A phenylalanine on a loop of the target, a DUF1934 domain-containing protein from Brevibacillus, offered its ring to the first and third helices of a 66-residue minibinder. Most of the remaining site lay on strands, met by the binder's third helix and the tail that followed it. All structures and effects on binding described here were computed by a prediction model, and none was measured in a laboratory.

Target sequence: MQDVLLDLHSKQRSGGQLEEVTQRYHSKAVAKPSGWFFSYHESIGDVGEVRTVLKISDAEVTILRQGSLEMKQRFQSGVSTESIYHSPFGRFRMKVHTRRMQVTKEGNRPTAVDISYQLWLNDAYVGEVDLAFQLDWR

Starting binder: MTPAERFLATLDRQLAAGSLDDDFDLEAYREFRRLAESGAPEDEVTVAMARLMYMLGILPDSGARR

The predicted pose of the binder on its target:
């Protein structure tokens, strides 16, 4: 298991509004036949403690959150996927259409993931999201 | 109870308990409440709710805000 700094940058465009989030996590990285797994912890102030796994493969990226939030969301270029999101605020059905997903690698190790997707929540269109992960192998 | 009503009830409970962070966007909260209470179209209420969820860090792709 190896320590990797994970920088997250997210932009959401919804109803003429732009929201941005930037965060840095200390992750543990493990290589498996199915791809690279990056595990990190989030303390979300209004929500609680969440353990998150980012799975990166050439064709697919998955975000799994467990704890105070529970969800599994898969991203794959040109594919629409659905998930159920459980939170202290209720249960939500999310639909994601991945417009573009690109994994950048150095050798066999991912260094960046860029995802552009459209989001629906309980069948209502929310907007578009640009999601970027940067992985700094230490 | 609608998803928006459940969400609002939880937010109200957290506000009353003083559990929300100092940087919580009260303007966005008031707009969401206004839409939910006024009988606005369900998709409009849902978009306002999703904005709050994103700012709270509970959408799939957002991290916690500080």
């Amino acid at each position: 298991m190896q320590d990797v700094l994970l920088d997250l940058h997210s932009k959401q465009r919804s109803g003429g509004q732009l929201e941005e989030v930037t965060q840095r996590y200390h992750s543990k990285a493990v290589a498996k036949p199915s791809g690279w797994f990056f595990s990190y912890h989030e303390s979300i102030g209004d929500v609680g403690e969440v353990r998150t796994v980012l799975k990166i493969s050439d064709a697919e990226v998955t975000i799994l959150r467990q704890g105070s939030l529970e969800m599994k969301q898969r991203f794959q270029s040109g594919v629409s996927t659905e998930s159920i999101y459980h939170s202290p605020f209720g249960r939500f059905r999310m639909k994601v259409h991945t417009r573009r997903m690109q994994v950048t690698k150095e050798g066999n190790r991912p260094t960046a993931v860029d995802i552009s997707y459209q989001l629906w929540l309980n069948d209502a269109y929310v907007g578009e999201v640009d999601l970027a992960f940067q992985l700094d192998w230490r | 109870m609608t998803p928006a009503e459940r969400f609002l009830a939880t937010l109200d409970r957290q506000l009353a308990a003083g559990s929300l962070d100092d940087d919580f966007d009260l303007e966005a909260y008031r707009e969401f409440r206004r839409l939910a209470e006024s009988g606005a179209p369900e998709d409009e209420v849902t978009v306002a709710m999703a904005r709050l969820m994103y700012m709270l860090g509970i959408l799939p792709d957002s991290g916690a805000r500080r």

The loop phenylalanine was target F89. Each step made substitutions in the template, meaning the best binder so far, and only those that improved on it were carried forward.

Step 1 made F7->I + D21->N. Binder F7, in the first helix, rested on target F89, while the loop residue D21 made a backbone hydrogen bond to target D46 despite their like charges. The pair was predicted to be neutral. I7 still reached F89, suggesting that an aliphatic group could serve there, and N21 shed both the repulsion and the bond.

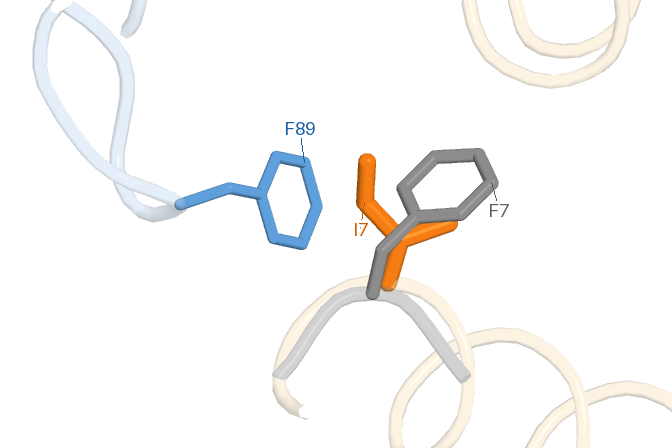
F7->I beside target F89, with the old binder laid onto the new pose, the old side chain gray, the new one orange and the target blue. Here and below, any dashes link polar atoms that lie close in one sampled model; the text goes by what most predictions agree on, which may be fewer bonds.

Step 2, I58->Q, changed a tail residue that touched target V47, L69 and F89 and hydrogen bonded through its backbone to target Y85. Computed binding went up, and this became the template. Q58 left F89 but kept its other partners, and binder M53 gained contact with Y85. Perhaps glutamine's methylenes supplied enough packing while its amide suited a partly exposed spot.

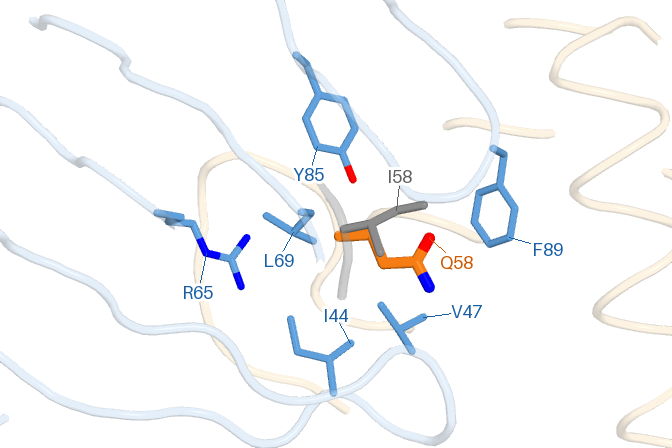
I58->Q among target I44, V47, R65, L69, Y85 and F89.

In step 3, M53->F replaced a third-helix methionine lying against target Y85 and F92. The substitution was predicted to be severely damaging. F53 touched target F89, F92 and L121 but lost Y85. A rigid ring probably fitted this hydrophobic patch less well than a flexible chain, despite its new neighbors.

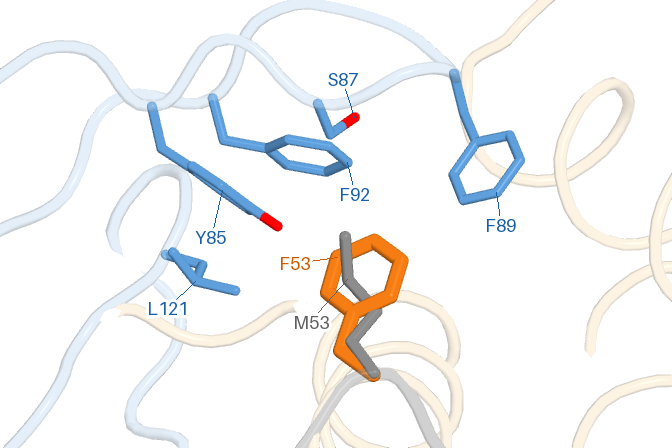
M53->F with target Y85, F89, F92 and L121.

Step 4 combined Y54->M + R66->Q. Binder Y54, in the third helix, lay across target Q12, E19 and V21 and hydrogen bonded to target S10 and the backbone from S10 to Q12; the terminal R66 grazed target T22. Computed binding hardly moved. M54 touched target Q12 and V126, Q66 brushed target Q23, and binder R51 lost its salt bridge to E19. The tyrosine's hydrogen bonds appeared dispensable.

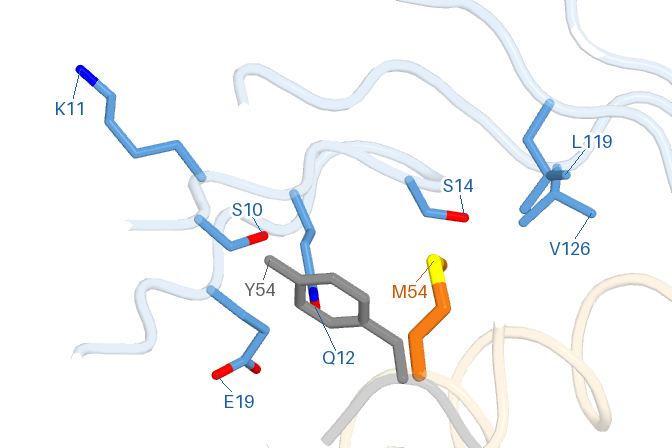
Y54->M near target S10, K11, Q12, E19 and V126.

Step 5, Y54->F, removed only the hydroxyl from that tyrosine, which was bonded to the target's S10 strand. This was predicted to be tolerated, without gain. F54 covered target S10 to Q12 and E19 to V21. The lost hydrogen bonds may have done little more than repay the cost of taking the hydroxyl out of water.

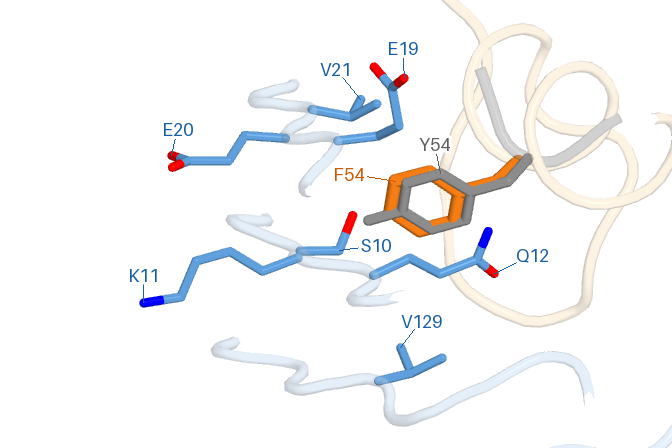
Y54->F against target S10 to Q12 and E19 to V21.

Step 6 brought Q14->K + A50->F. Binder Q14, in the first helix, hydrogen bonded to target D46, and A50, in the third, sat against target V126. The variant was a far poorer predicted binder. K14 formed a salt bridge with D46 and F50 reached target Q12, S14, L119, L121 and V126, but binder R51 lost its bridge to target E19 and binder M53 left target Y85. The ring may have wedged the helix out of position, although neither substitution was tried alone.

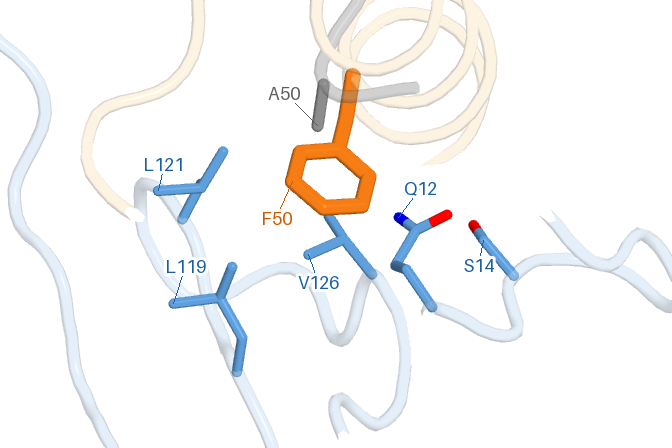
A50->F among target Q12, S14, L119, L121 and V126.

Step 7 made M53->W + R65->N, replacing the methionine beside target Y85 and F92 and a tail arginine that skimmed target E20, V21 and T22. The pair was computed to be highly unfavorable. The binder could not be placed reliably, leaving no contacts to interpret. Given step 3, excess bulk at position 53 was a plausible but unproven cause.

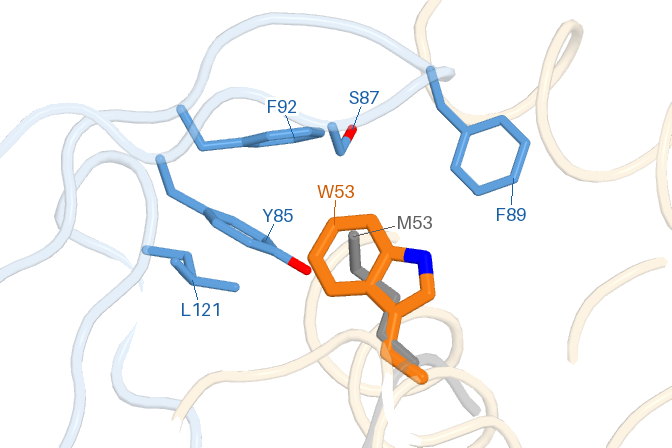
M53->W with target Y85, F89, F92 and L121.

In step 8, D61->P altered a tail aspartate that hydrogen bonded to target S10 and Y117 and touched target L131. The prediction was neutral. P61 nestled among target I63, F75, Y117 and L131, while binder L59 gained target L119 and L121 but lost its backbone bond to target R65. Hydrophobic packing seemed to compensate for the missing polar bonds.

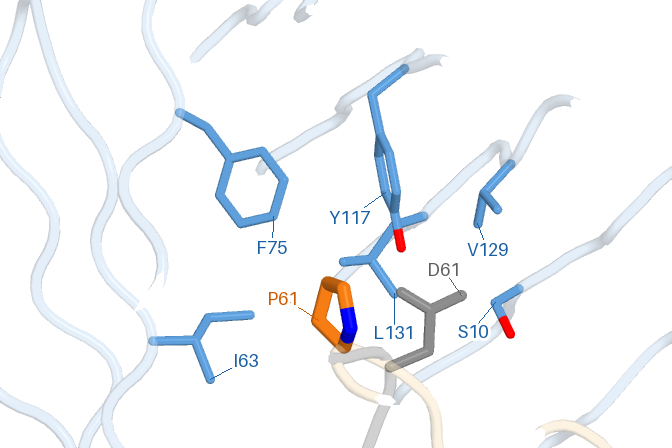
D61->P near target S10, I63, F75, Y117 and L131.

Step 9, R51->L, replaced a third-helix arginine that ran along target S14 and Q17 and formed a salt bridge with target E19. Computed binding fell sharply. L51 merely touched E19, and a short, nonpolar side chain was probably a poor match for this polar patch.

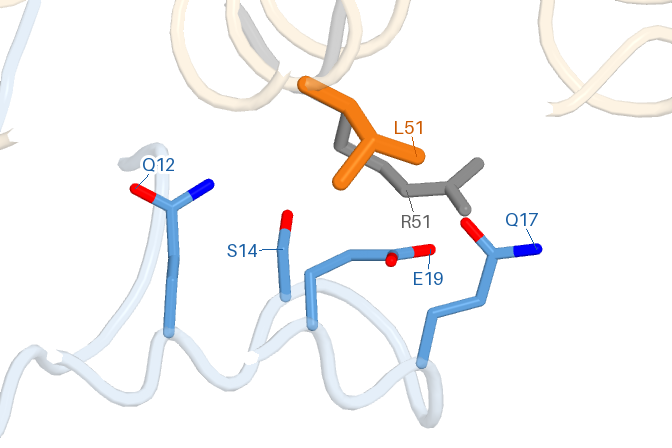
R51->L facing target Q12, S14, Q17 and E19.

Step 10 joined D21->P + Y54->F. In this template binder D21 had no lasting target contact, and Y54 still hydrogen bonded to the target's S10 strand. The combination was predicted to be beneficial, and both substitutions entered the template. P21 also lacked a lasting contact, F54 lay as in step 5, and binder R51 added a hydrogen bond to target Q17 and packing against target E19. Since Y54->F alone had been neutral, the gain presumably needed the proline, which may have stiffened its loop.

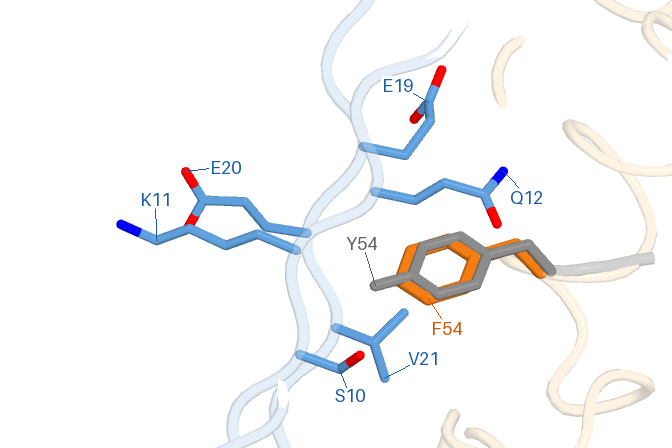
Y54->F with target S10, K11, Q12, E19, E20 and V21.

Step 11, R66->S, shortened the binder's terminal residue, which only brushed target Q23. Computed binding stayed about level. S66 found no stable partner, consistent with a chain end that contributed little, and binder R51 lost its packing against target E19 at no evident cost.

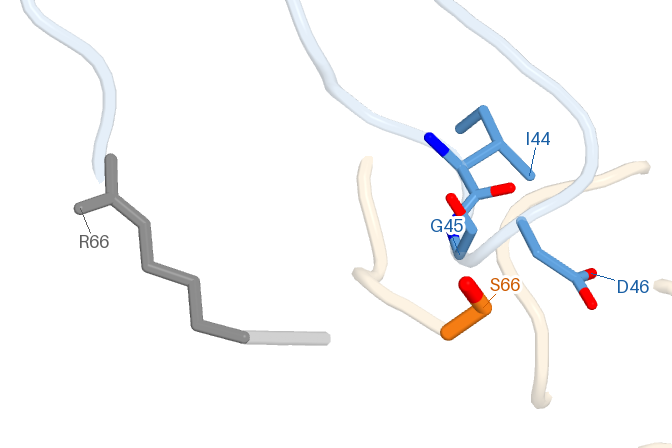
R66->S with target I44, G45 and D46, the old binder laid onto the new pose.

In step 12, R13->Y replaced a first-helix arginine that formed a salt bridge with target D46. This was predicted to be deleterious. Y13 made no persistent contact, and binder Q14 no longer rested against D46, although binder S19 gained a hydrogen bond to it. The acidic loop apparently favored a positive partner.

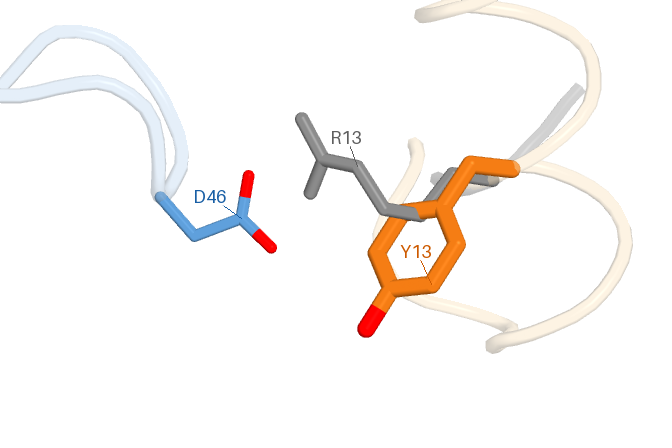
R13->Y near target D46.

Step 13 made M55->Y, late in the third helix, where methionine leaned on target E19. The result was a poorer predicted binder. Y55 only grazed target E19 and V21, and binder R51 lost its hydrogen bond to target Q17 and its packing on E19. The ring may have unsettled that arginine, one helical turn away.

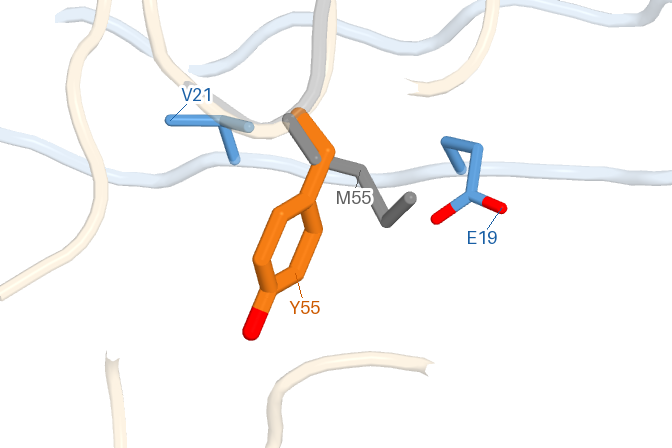
M55->Y beside target E19 and V21.

Step 14, R51->Q, returned to the arginine, now hydrogen bonded to target Q17 and bridged to target E19. The substitution was predicted to be strongly deleterious. Q51 bonded to target S14 instead, while in the first helix binder R6 lost a hydrogen bond to the backbone of target F89 and R13 its bridge to target D46. Polarity without arginine's charge and reach seemed insufficient.

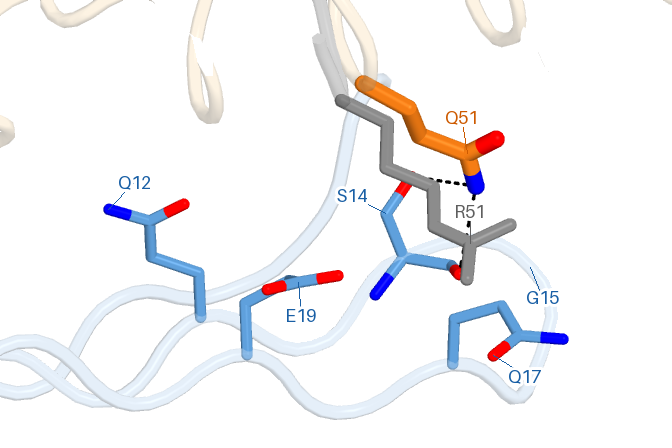
R51->Q with target Q12, S14, Q17 and E19.

Step 15, P60->E, changed a tail proline resting on target M71 and M94. It was predicted to be tolerated, with no advantage. E60 gave up those contacts and took over binder L59's backbone bond to target R65, while L59 gained target Y85, L119 and L121. As in step 8, the tail seemed able to rearrange and compensate.

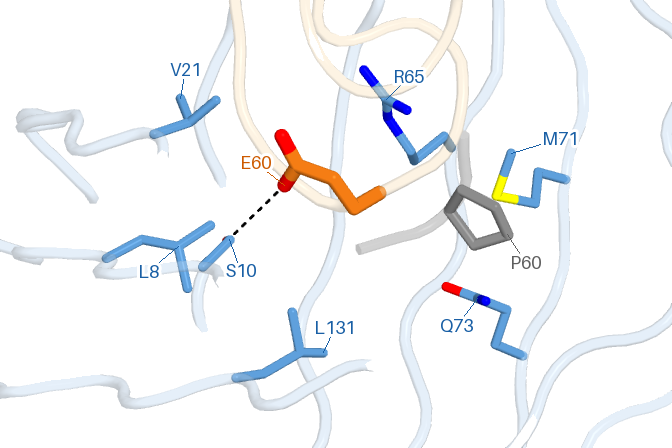
P60->E near target R65, M71, Q73 and L131.

In step 16, V47->H enlarged a third-helix residue in faint contact with target S14, A124, Y125 and V126. Computed binding dropped steeply. H47 hydrogen bonded to S14 and pressed on V126, but binder R6, R13 and R51 lost their respective bonds to target F89, D46 and Q17. Making room for the ring probably shifted the whole binder.

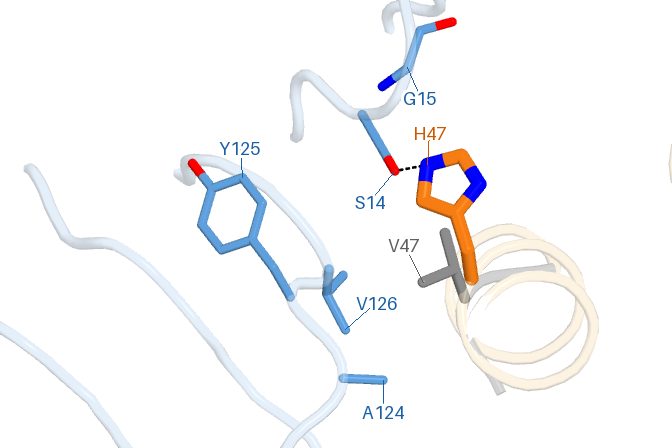
V47->H among target S14, A124, Y125 and V126.

Step 17 made A50->L, at the alanine facing target V126. This was computed to be very unfavorable, and no dependable bound arrangement emerged. Together with step 6, it suggested that the helix approached the target too closely here for a large side chain.

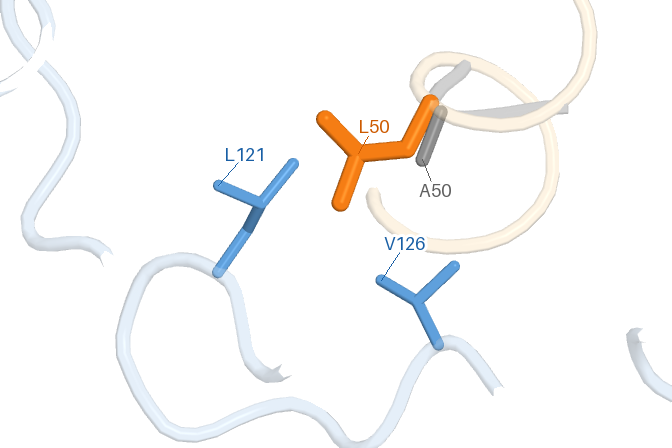
A50->L near target L121 and V126, the variant laid onto the earlier design's pose.

Step 18, T10->S, removed a methyl group from a first-helix threonine touching target F89. The substitution was predicted to be advantageous and joined the template. Binder S10 kept F89 and hydrogen bonded to target D46, as binder Q14 lost its own bond there. Binder R51 also traded its bond to target Q17 and its packing on target E19 for contact with target S14. The smaller serine may have aimed its hydroxyl more freely, though these exchanges did not clearly explain the gain.

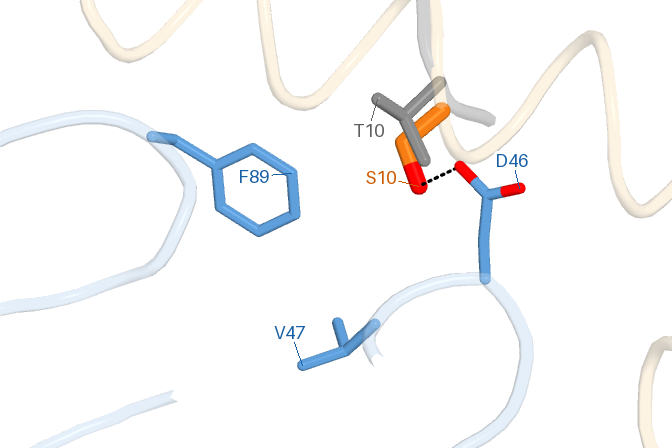
T10->S with target D46, V47 and F89.

Step 19, R51->K, replaced the arginine lying along target S14 and Q17 and bridged to target E19. Computed binding went down. K51 hydrogen bonded to Q17 and the backbone of S14 but made no salt bridge. The loss was milder than with leucine or glutamine on earlier templates, suggesting that charge helped but arginine's longer, forked side chain fitted better.

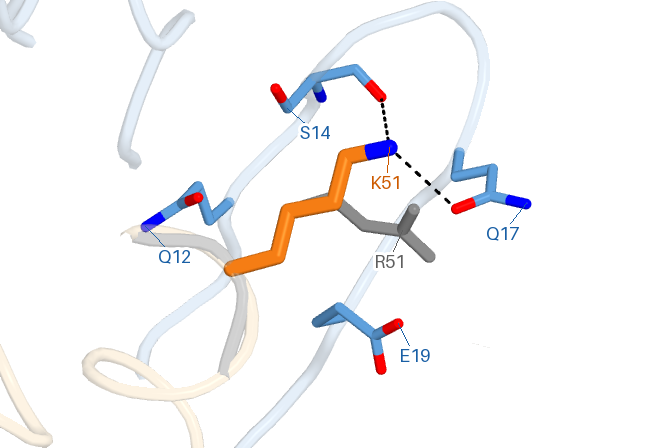
R51->K facing target Q12, S14, Q17 and E19.

The best design was the template from step 18, carrying T10->S + D21->P + Y54->F + I58->Q. It was a far better predicted binder than the start, and its interface was modelled with confidence.

Final binder: MTPAERFLASLDRQLAAGSLPDDFDLEAYREFRRLAESGAPEDEVTVAMARLMFMLGQLPDSGARR

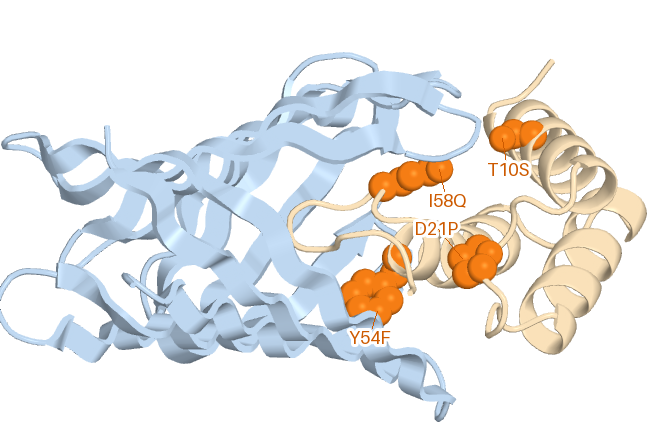
The final complex, with the target pale blue, the binder pale orange and the side chains that differ from the start as orange spheres.

The predictions favored a closely seated third helix in the binder. That meant a small A50 against target V126, a compact V47 nearby, a flexible M53 against target F92, methionine at 55, and arginine at 51 across target S14, Q17 and E19. Binder position 54 appeared to need a sizable hydrophobic surface more than hydrogen bonds. In the first helix, they favored covering target F89 with a nonpolar residue at 7 while offering target D46 a serine at 10 and a positive charge at 13.

In the binder's loops, the predictions favored glutamine at 58 and, alongside F54, proline at 21. The tail made backbone bonds to target R65 and Y85 and tolerated the substitutions tried at 60, 61 and 66. The changes to avoid were added bulk at binder positions 47, 50, 53 and 55 and removal of the arginines at 13 and 51, even when the replacement made new contacts of its own.